Biochemist: This site on riboflavin kinase mixes exposed aromatic rings with lysines and a glutamate. How does an antibody cover the greasy parts without stranding the charges?

Target sequence: MGGENIVLDGIVTTGSKEGAFFMSLEPYIIAMKEKLGFTPFKGTLNLKVDNQQAQNFISLLQLITIDGFKKGIKKFGEVKCYPCKIKEIPCAIIIPEFTCYGPDIAEVIAEVNLRKTLSLKDGDKITIEK

Starting antibody Fv: VH: QVQLQQPGAEVVKPGASVRLSCKASGYIFTKFTMNWVKQRPGQGLEWIGNIDPESGEINHNEKFKSKATLTADTSSSTAYMQLSSLTSDDSAVYYCARDQKGGFLFFYWGQGTTLTVSS VL: DVQMTQSPASLSVSVGETVTITCRASENIDNDLAWYQQKQGKSPQLLVYAASSVAAGVPSRFSGSGSGTQYSLKINSLQSEDFGSYYCQHEGEIPTTFGSGTKLEIK

Structure prediction before any mutation:
């Protein structure tokens, strides 16, 4: 039975400066409220993860896709969201179509500022649960 | 970590051409556009143009269309700008800056190359 | 092209003062306006986008406001590290255009 990876372990790392920008875009915010059930905090928690553990963990999660959109000349891609929890806080792992990250970084969104709420600093270990 | 590496300085003669480079690391090079910005001493910023490294699509500020040629080498994650027919007006700091495809918000900048056109 | 008229061109102020820098667009730009800080000898750094959204890691003493053709950057309780040049940018059309800059000198 291949059910032993029900968690994803990660190390908190500095994300790109663009994370807060993306989480401030109104079409994404509205769709995330409707489909995920929360309005995301304007920022992401970024975790360095093991690629295989992340693939295995994400394969167990429900996929919720947020549509892309345009604003003037700007194009914003779809965002794949995988609902999960960190210490019972509702979260989602996101994989944007135009992500700047490889498979060893997990971006996590939640209604709250996860760093502040959980007193996290770069290098801290954290576990994501289904 | 996103980094855009540019040579610090170039000195060239009037009438020559120069190719400035911007080596990207810490992200997937083909997922973003690369922009070039000119700053003459004591003056403001002028957008020159951009390139999508994936498609090769280029947009120019019309002011620079005949002056600047933009290219990208995806195998080395390096964007290039060739400036032709150089004059003293081309003496400036030239920055590369990264943004979303089709956008102009520059969250990441190179440190700039100071180009001096001197006889 | 959209022209961005920035004022003042320079300003000499003391630490602790509040500063307002303004930017006027030649036409309505629908809040597609960014502000950059450039410290001496460094590349520009994004402070504000969409007229009023403060970029990640930027101190809370910075704020942007405005709409239509009139925009402002406000710095409350100026700190010694805030000296340098500030530029507004219209970022919603080709070509993107910048204001002429405001040099902020600490008295």
């Amino acid at each position: 039975m291949g059910g032993e990876n029900i968690v994803l372990d990660g190390i908190v790392t500095t994300g790109s400066k663009e994370g807060a920008f993306f989480m401030s875009l109104e079409p994404y915010i509205i769709a995330m409220k409707e489909k995920l059930g929360f309005t995301p905090f304007k920022g992401t928690l970024n975790l360095k993860v093991d690629n295989q553990q992340a693939q295995n963990f994400i394969s167990l999660l429900q996929l919720i896709t947020i549509d892309g959109f345009k604003k003037g000349i700007k194009k914003f891609g779809e965002v794949k969201c995988y609902p999960c929890k960190i210490k019972e806080i509702p979260c989602a792992i996101i994989i944007p179509e135009f992500t700047c990250y490889g498979p060893d970084i997990a971006e996590v969104i939640a209604e709250v500022n996860l760093r502040k709420t959980l007193s996290l600093k770069d290098g801290d270990k954290i576990t994501i649960e289904k | 970590q996103v980094q855009l590496q540019q040579p610090g300085a170039e000195v060239v003669k009037p009438g020559a051409s120069v190719r400035l480079s911007c080596k990207a690391s810490g992200y997937i090079f083909t997922k973003f556009t690369m922009n070039w910005v000119k700053q003459r001493p004591g003056q403001g910023l002028e957008w020159i143009g951009n390139i999508d490294p994936e498609s090769g699509e280029i947009n120019h500020n019309e002011k620079f269309k005949s002056k600047a040629t933009l290219t990208a080498d995806t195998s080395s994650s390096t964007a290039y700008m060739q400036l032709s027919s150089l004059t003293s007006d081309d003496s400036a700091v030239y920055y590369c800056a990264r943004d979303q495809k089709g956008g102009f918000l520059f969250f990441y900048w190179g440190q700039g190359t100071t180009l001096t056109v001197s006889s | 092209d959209v022209q961005m008229t920035q004022s003042p061109a320079s300003l000499s102020v003391s630490v602790g003062e509040t500063v307002t820098i303004t930017c006027r667009a030649s036409e309505n730009i629908d809040n597609d306006l960014a502000w950059y800080q450039q410290k001496q000898g460094k590349s520009p750094q994004l402070l504000v986008y969409a007229a009023s959204s403060v970029a990640a890691g930027v101190p809370s003493r910075f704020s942007g406001s405005g709409s239509g053709t009139q925009y402002s950057l406000k710095i409350n309780s100026l700190q010694s590290e805030d000296f340098g040049s500030y530029y507004c940018q219209h970022e919603g059309e080709i070509p993107t255009t910048f204001g002429s800059g405001t040099k902020l000198e600490i008295k």

Structural biologist: None of these antibodies has been made or assayed, so structures and binding effects are all predictions. Numbering runs sequentially along each chain.

Biochemist: What about heavy-chain glycine 103 to isoleucine, light-chain serine 53 to glutamate and light-chain isoleucine 94 to phenylalanine?

Structural biologist: Predicted affinity increases greatly. In CDR-H3, glycine only grazes the target's Lys74; isoleucine hydrogen-bonds to it through its backbone and covers target Phe21 and Phe22. In CDR-L2, Glu53 pairs with target Lys42 where serine had no partner, and in CDR-L3, Phe94 rests more fully on target Ile73. Any could contribute, and all carry forward in the running best.

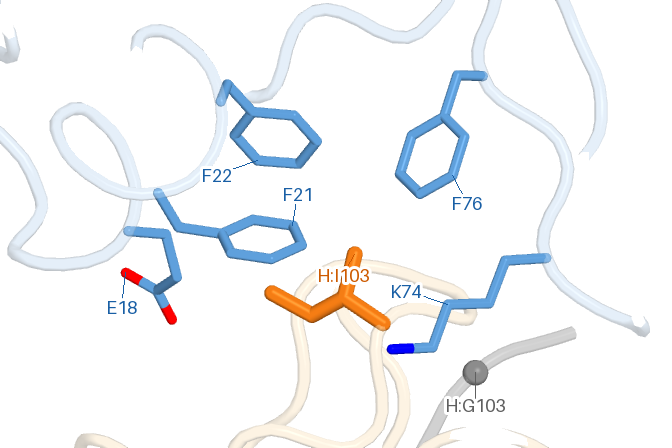
Heavy-chain glycine 103 to isoleucine near target Phe21, Phe22 and Lys74, with the old side chain gray, the new orange and target residues blue. In every panel, a dashed line is a polar contact in that particular model; the description keeps to bonds found in a majority of the models.

Biochemist: And heavy-chain isoleucine 28 to glutamate with heavy-chain tyrosine 108 to alanine?

Structural biologist: That mutant scores far below the running best. The CDR-H1 glutamate loses isoleucine's contact with target Tyr101. The CDR-H3 alanine can neither hydrogen-bond to target Lys17's backbone nor lie along Lys17 and Glu18 as tyrosine does.

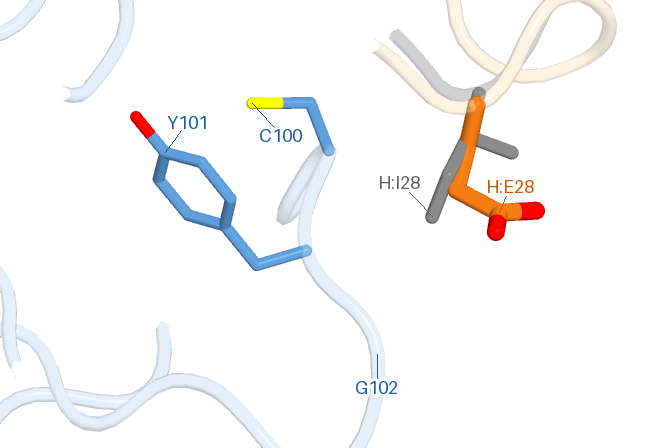
Heavy-chain isoleucine 28 to glutamate beside target Cys100, Tyr101 and Gly102.

Biochemist: Heavy-chain tyrosine 108 to asparagine, with light-chain aspartate 30 to glycine and phenylalanine 94 to methionine?

Structural biologist: These are predicted to impair binding severely. Asparagine, though polar, misses the same backbone hydrogen bond, perhaps for lack of reach. Gly30 in CDR-L1 gives up a salt bridge to target Lys71, and Met94 only brushes target Ile73.

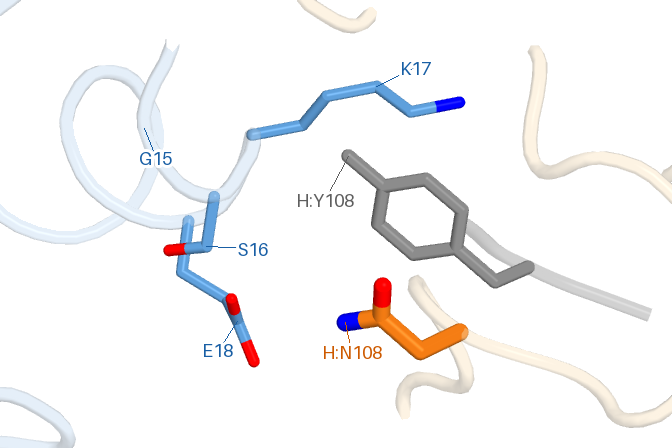
Heavy-chain tyrosine 108 to asparagine near target Lys17 and Glu18.

Biochemist: What happens with heavy-chain phenylalanine 32 to arginine and light-chain phenylalanine 94 to glutamate?

Structural biologist: The pair is expected to enhance affinity. Arg32 in CDR-H1 keeps phenylalanine's contact with target Cys100, while its charged tip pairs with target Glu18 and hydrogen-bonds to target Phe98's backbone. Heavy-chain Ile28 also gains a backbone hydrogen bond with Cys100. Glu94 lets go of target Ile73, so arginine is the likelier contributor. Both edits join the running best.

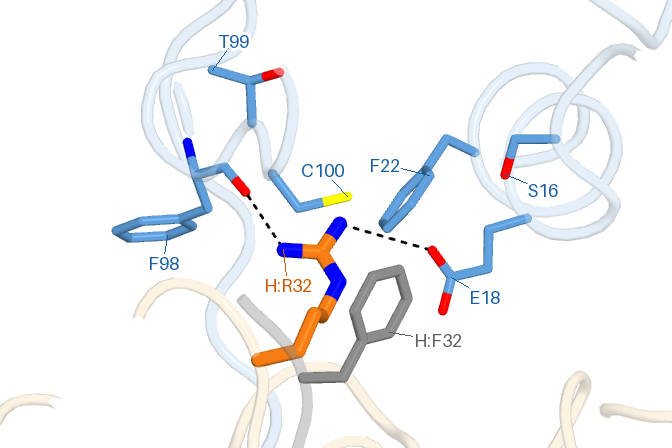
Heavy-chain phenylalanine 32 to arginine among target Glu18, Phe98 and Cys100.

Biochemist: Suppose we take heavy-chain arginine 32 to phenylalanine and light-chain aspartate 32 to asparagine?

Structural biologist: Predicted affinity decreases sharply. Phenylalanine still touches target Cys100 but cannot make arginine's polar bonds, and heavy-chain Tyr27 and Ile28 lose Cys100. The CDR-L1 residue is peripheral in either form, which points toward the missing arginine.

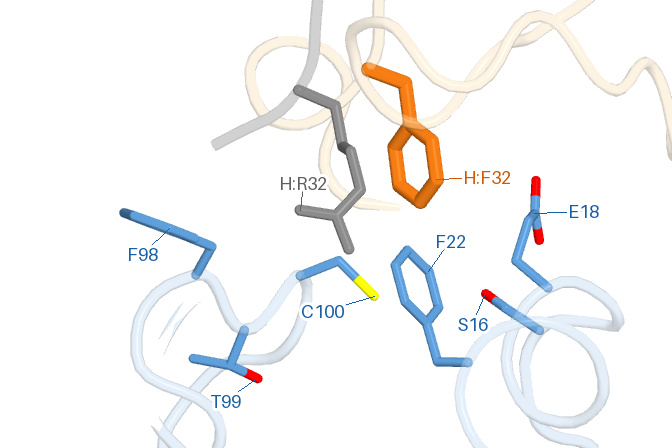
Heavy-chain arginine 32 to phenylalanine near target Glu18, Phe98 and Cys100.

Biochemist: How about heavy-chain leucine 105 to tyrosine, with light-chain aspartate 32 to asparagine and tyrosine 49 to threonine?

Structural biologist: It scores below the running best. Tyr105 in CDR-H3 and framework Thr49 both still meet target Phe21, but heavy-chain Ile103 no longer does, possibly displaced by the larger ring. Threonine also drops tyrosine's hydrogen bond to target Ser24. Asn32 remains marginal.

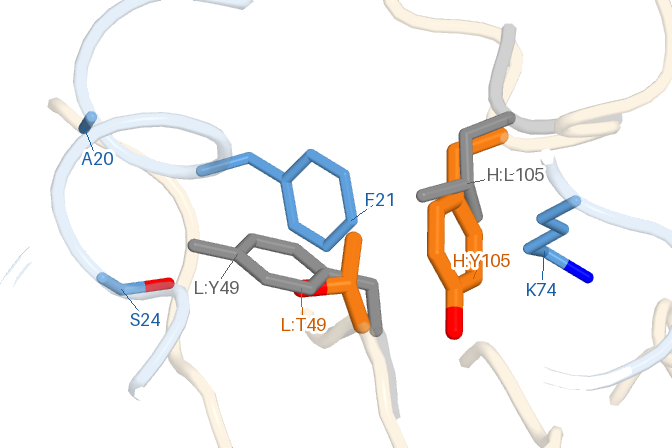
Light-chain tyrosine 49 to threonine and heavy-chain leucine 105 to tyrosine around target Phe21 and Ser24.

Biochemist: And in the heavy chain, arginine 32 to leucine, isoleucine 103 to leucine and leucine 105 to valine?

Structural biologist: Together they are expected to reduce affinity greatly. Leu103 keeps isoleucine's contacts with target Phe21, Lys74 and Phe76. But Leu32 cannot bond to target Glu18 or Phe98, and the shorter Val105 scarcely reaches Phe21.

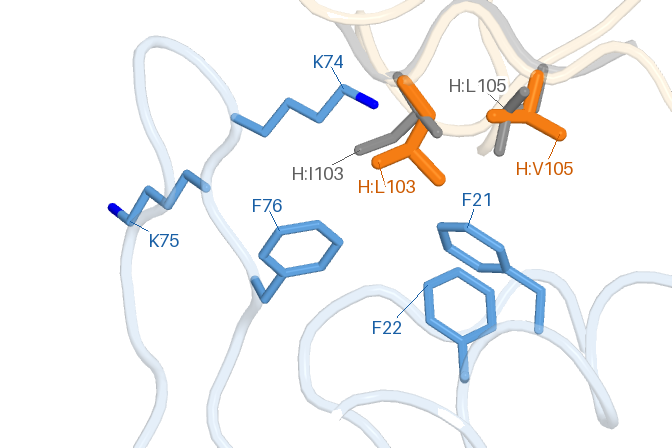
Heavy-chain isoleucine 103 to leucine and leucine 105 to valine near target Phe21, Lys74 and Phe76.

Biochemist: Heavy-chain arginine 32 to phenylalanine and isoleucine 103 to asparagine, plus light-chain glutamate 53 to threonine?

Structural biologist: Again, predicted affinity decreases steeply. Asn103 holds target Lys74 but leaves the Phe21 and Phe76 rings, which are poor partners for an amide. The other edits remove salt bridges to target Glu18 and Lys42.

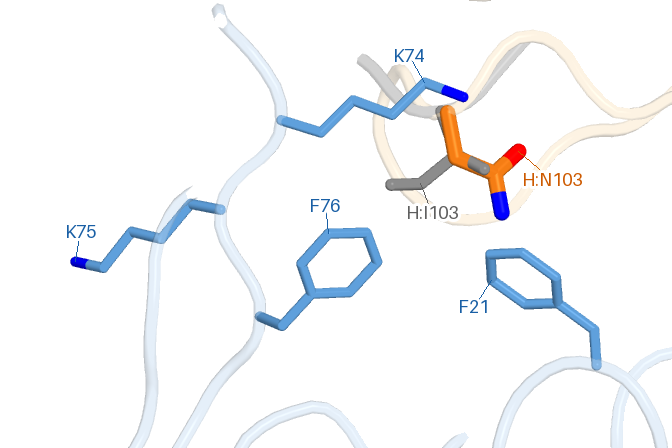
Heavy-chain isoleucine 103 to asparagine beside target Phe21, Lys74 and Phe76.

Biochemist: What of heavy-chain arginine 32 to phenylalanine and isoleucine 103 to glycine, with light-chain glutamate 53 to serine?

Structural biologist: Restoring these starting residues is predicted to impair binding heavily. The same salt bridges vanish, and glycine has no side chain to offer the target's aromatic patch. Their separate costs are unresolved.

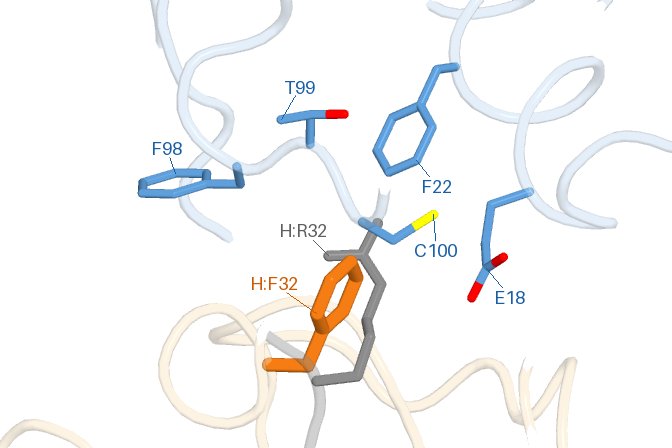
Heavy-chain arginine 32 to phenylalanine with target Glu18, Thr99 and Cys100.

Biochemist: Consider heavy-chain isoleucine 28 to tryptophan, lysine 31 to valine and isoleucine 103 to tyrosine.

Structural biologist: This mutant scores far below the running best, and the contacts don't say why. Trp28 and Val31 in CDR-H1 keep their predecessors' partners, while Tyr103 adds target Phe22 and a hydrogen bond to target Lys75's backbone. More contact need not mean a better fit.

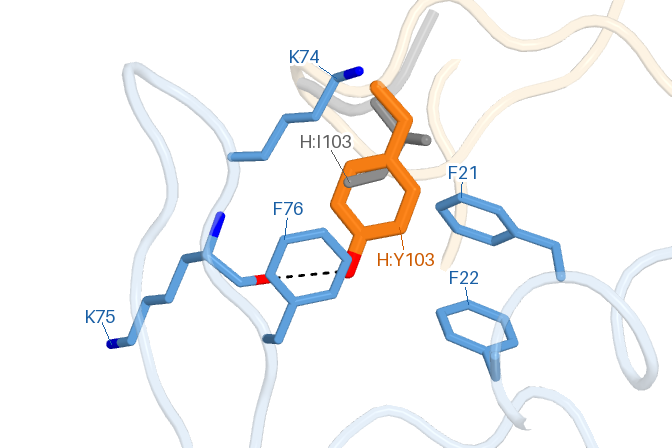
Heavy-chain isoleucine 103 to tyrosine among target Phe21, Phe22, Lys74, Lys75 and Phe76.

Biochemist: And heavy-chain isoleucine 28 to valine, with light-chain aspartate 32 to asparagine and glycine 92 to threonine?

Structural biologist: They are expected to reduce affinity. Valine, one carbon smaller, keeps target Cys100 and Tyr101 but loses Gly102, which may matter. Asn32 and CDR-L3 Thr92 stay at the fringe, like the residues they replace.

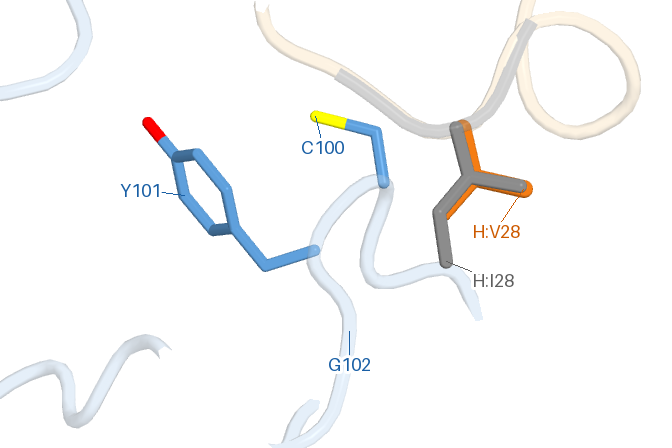
Heavy-chain isoleucine 28 to valine along target Cys100, Tyr101 and Gly102.

Biochemist: Heavy-chain tyrosine 27 to leucine, with light-chain tyrosine 49 to glycine and glutamate 53 to lysine?

Structural biologist: Predicted affinity decreases. Leu27 in CDR-H1 still meets target Cys100, and Lys53 trades target Lys42 for a salt bridge with target Glu26. However, Gly49 loses target Ser24 and nearly all contact with Phe21. Heavy-chain Ile103 also leaves that ring, and heavy-chain Arg98 releases target Glu18.

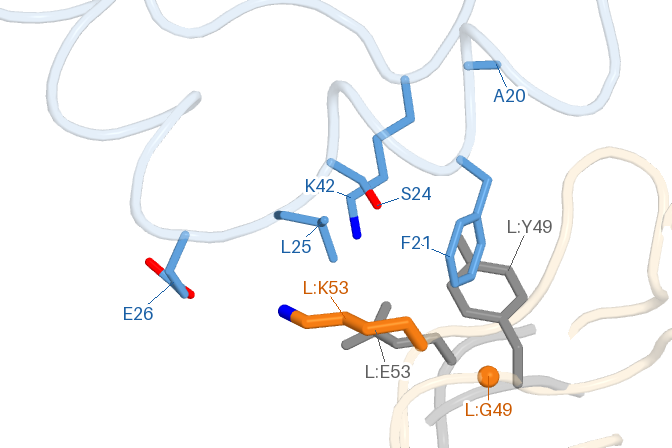
Light-chain glutamate 53 to lysine and tyrosine 49 to glycine near target Phe21, Ser24, Glu26 and Lys42.

Biochemist: What about light-chain tyrosine 49 to serine and glutamate 91 to arginine?

Structural biologist: Predicted affinity is essentially unchanged, and the running best stands. Ser49 keeps target Phe21 without the Ser24 hydrogen bond. In CDR-L3, Arg91 replaces a salt bridge to target Lys74 with a nearby like charge, but light-chain Asp32 now pairs with that lysine, perhaps compensating.

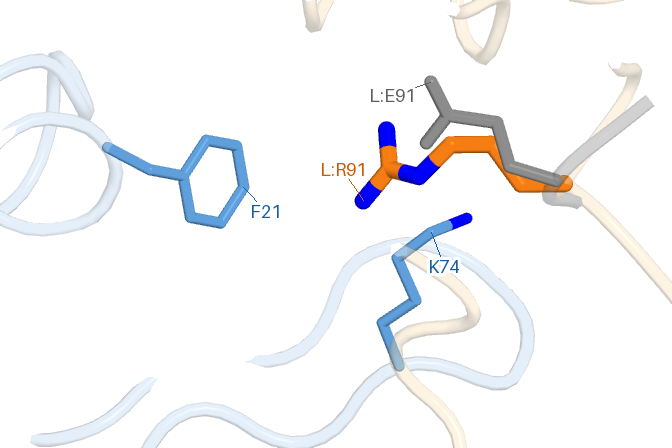
Light-chain glutamate 91 to arginine near target Phe21 and Lys74.

Biochemist: And heavy-chain tyrosine 27 to serine with light-chain glycine 92 to lysine?

Structural biologist: That is predicted to impair binding. Ser27 still touches target Cys100, and Lys92 stays peripheral. Heavy-chain Arg98 loses its salt bridge to target Glu18, as it does in the Leu27 mutant, so the tyrosine may support it indirectly.

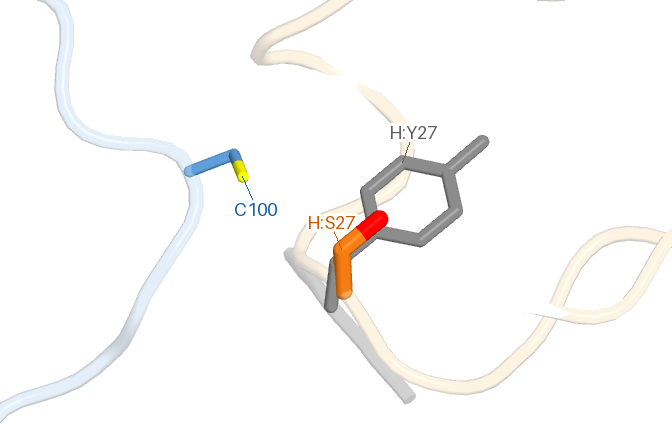
Heavy-chain tyrosine 27 to serine beside target Cys100.

Biochemist: Which design comes out on top?

Structural biologist: The one with heavy-chain Arg32 and Ile103 and light-chain Glu53 and Glu94. It scores far above the start, with a confidently modelled interface.

Final design: VH: QVQLQQPGAEVVKPGASVRLSCKASGYIFTKRTMNWVKQRPGQGLEWIGNIDPESGEINHNEKFKSKATLTADTSSSTAYMQLSSLTSDDSAVYYCARDQKGIFLFFYWGQGTTLTVSS VL: DVQMTQSPASLSVSVGETVTITCRASENIDNDLAWYQQKQGKSPQLLVYAASEVAAGVPSRFSGSGSGTQYSLKINSLQSEDFGSYYCQHEGEEPTTFGSGTKLEIK

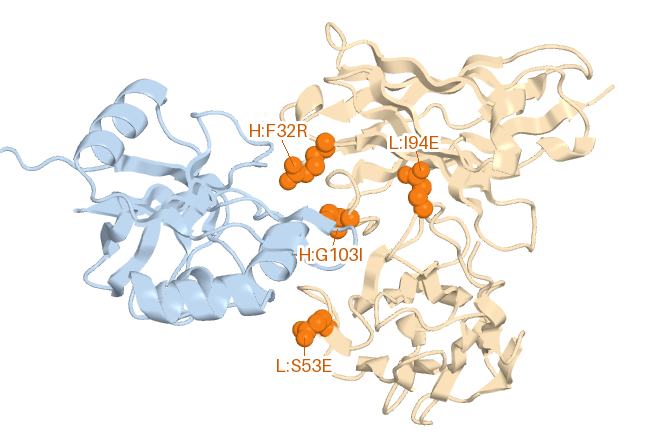
The whole final complex, with the target pale blue, the antibody pale orange and side chains that differ from the start as orange spheres.

Biochemist: So what does this target want?

Structural biologist: The predictions favor heavy-chain arginines at 32 and 98 against target Glu18, and medium-sized aliphatic side chains at heavy-chain 103 and 105 around target Phe21. They favor heavy-chain Tyr27 and Ile28 along the target's Cys100 loop, heavy-chain Tyr108 reaching target Lys17's backbone, and light-chain Glu53 facing target Lys42. Light-chain 49, 91 and 94 look more tolerant.

Since edits always come in groups, single assignments remain inferences. Still, the predictions argue against uncharged replacements for heavy-chain Arg32, shrinking heavy-chain Tyr108, and putting glycine, a polar residue or a bulky ring at heavy-chain 103.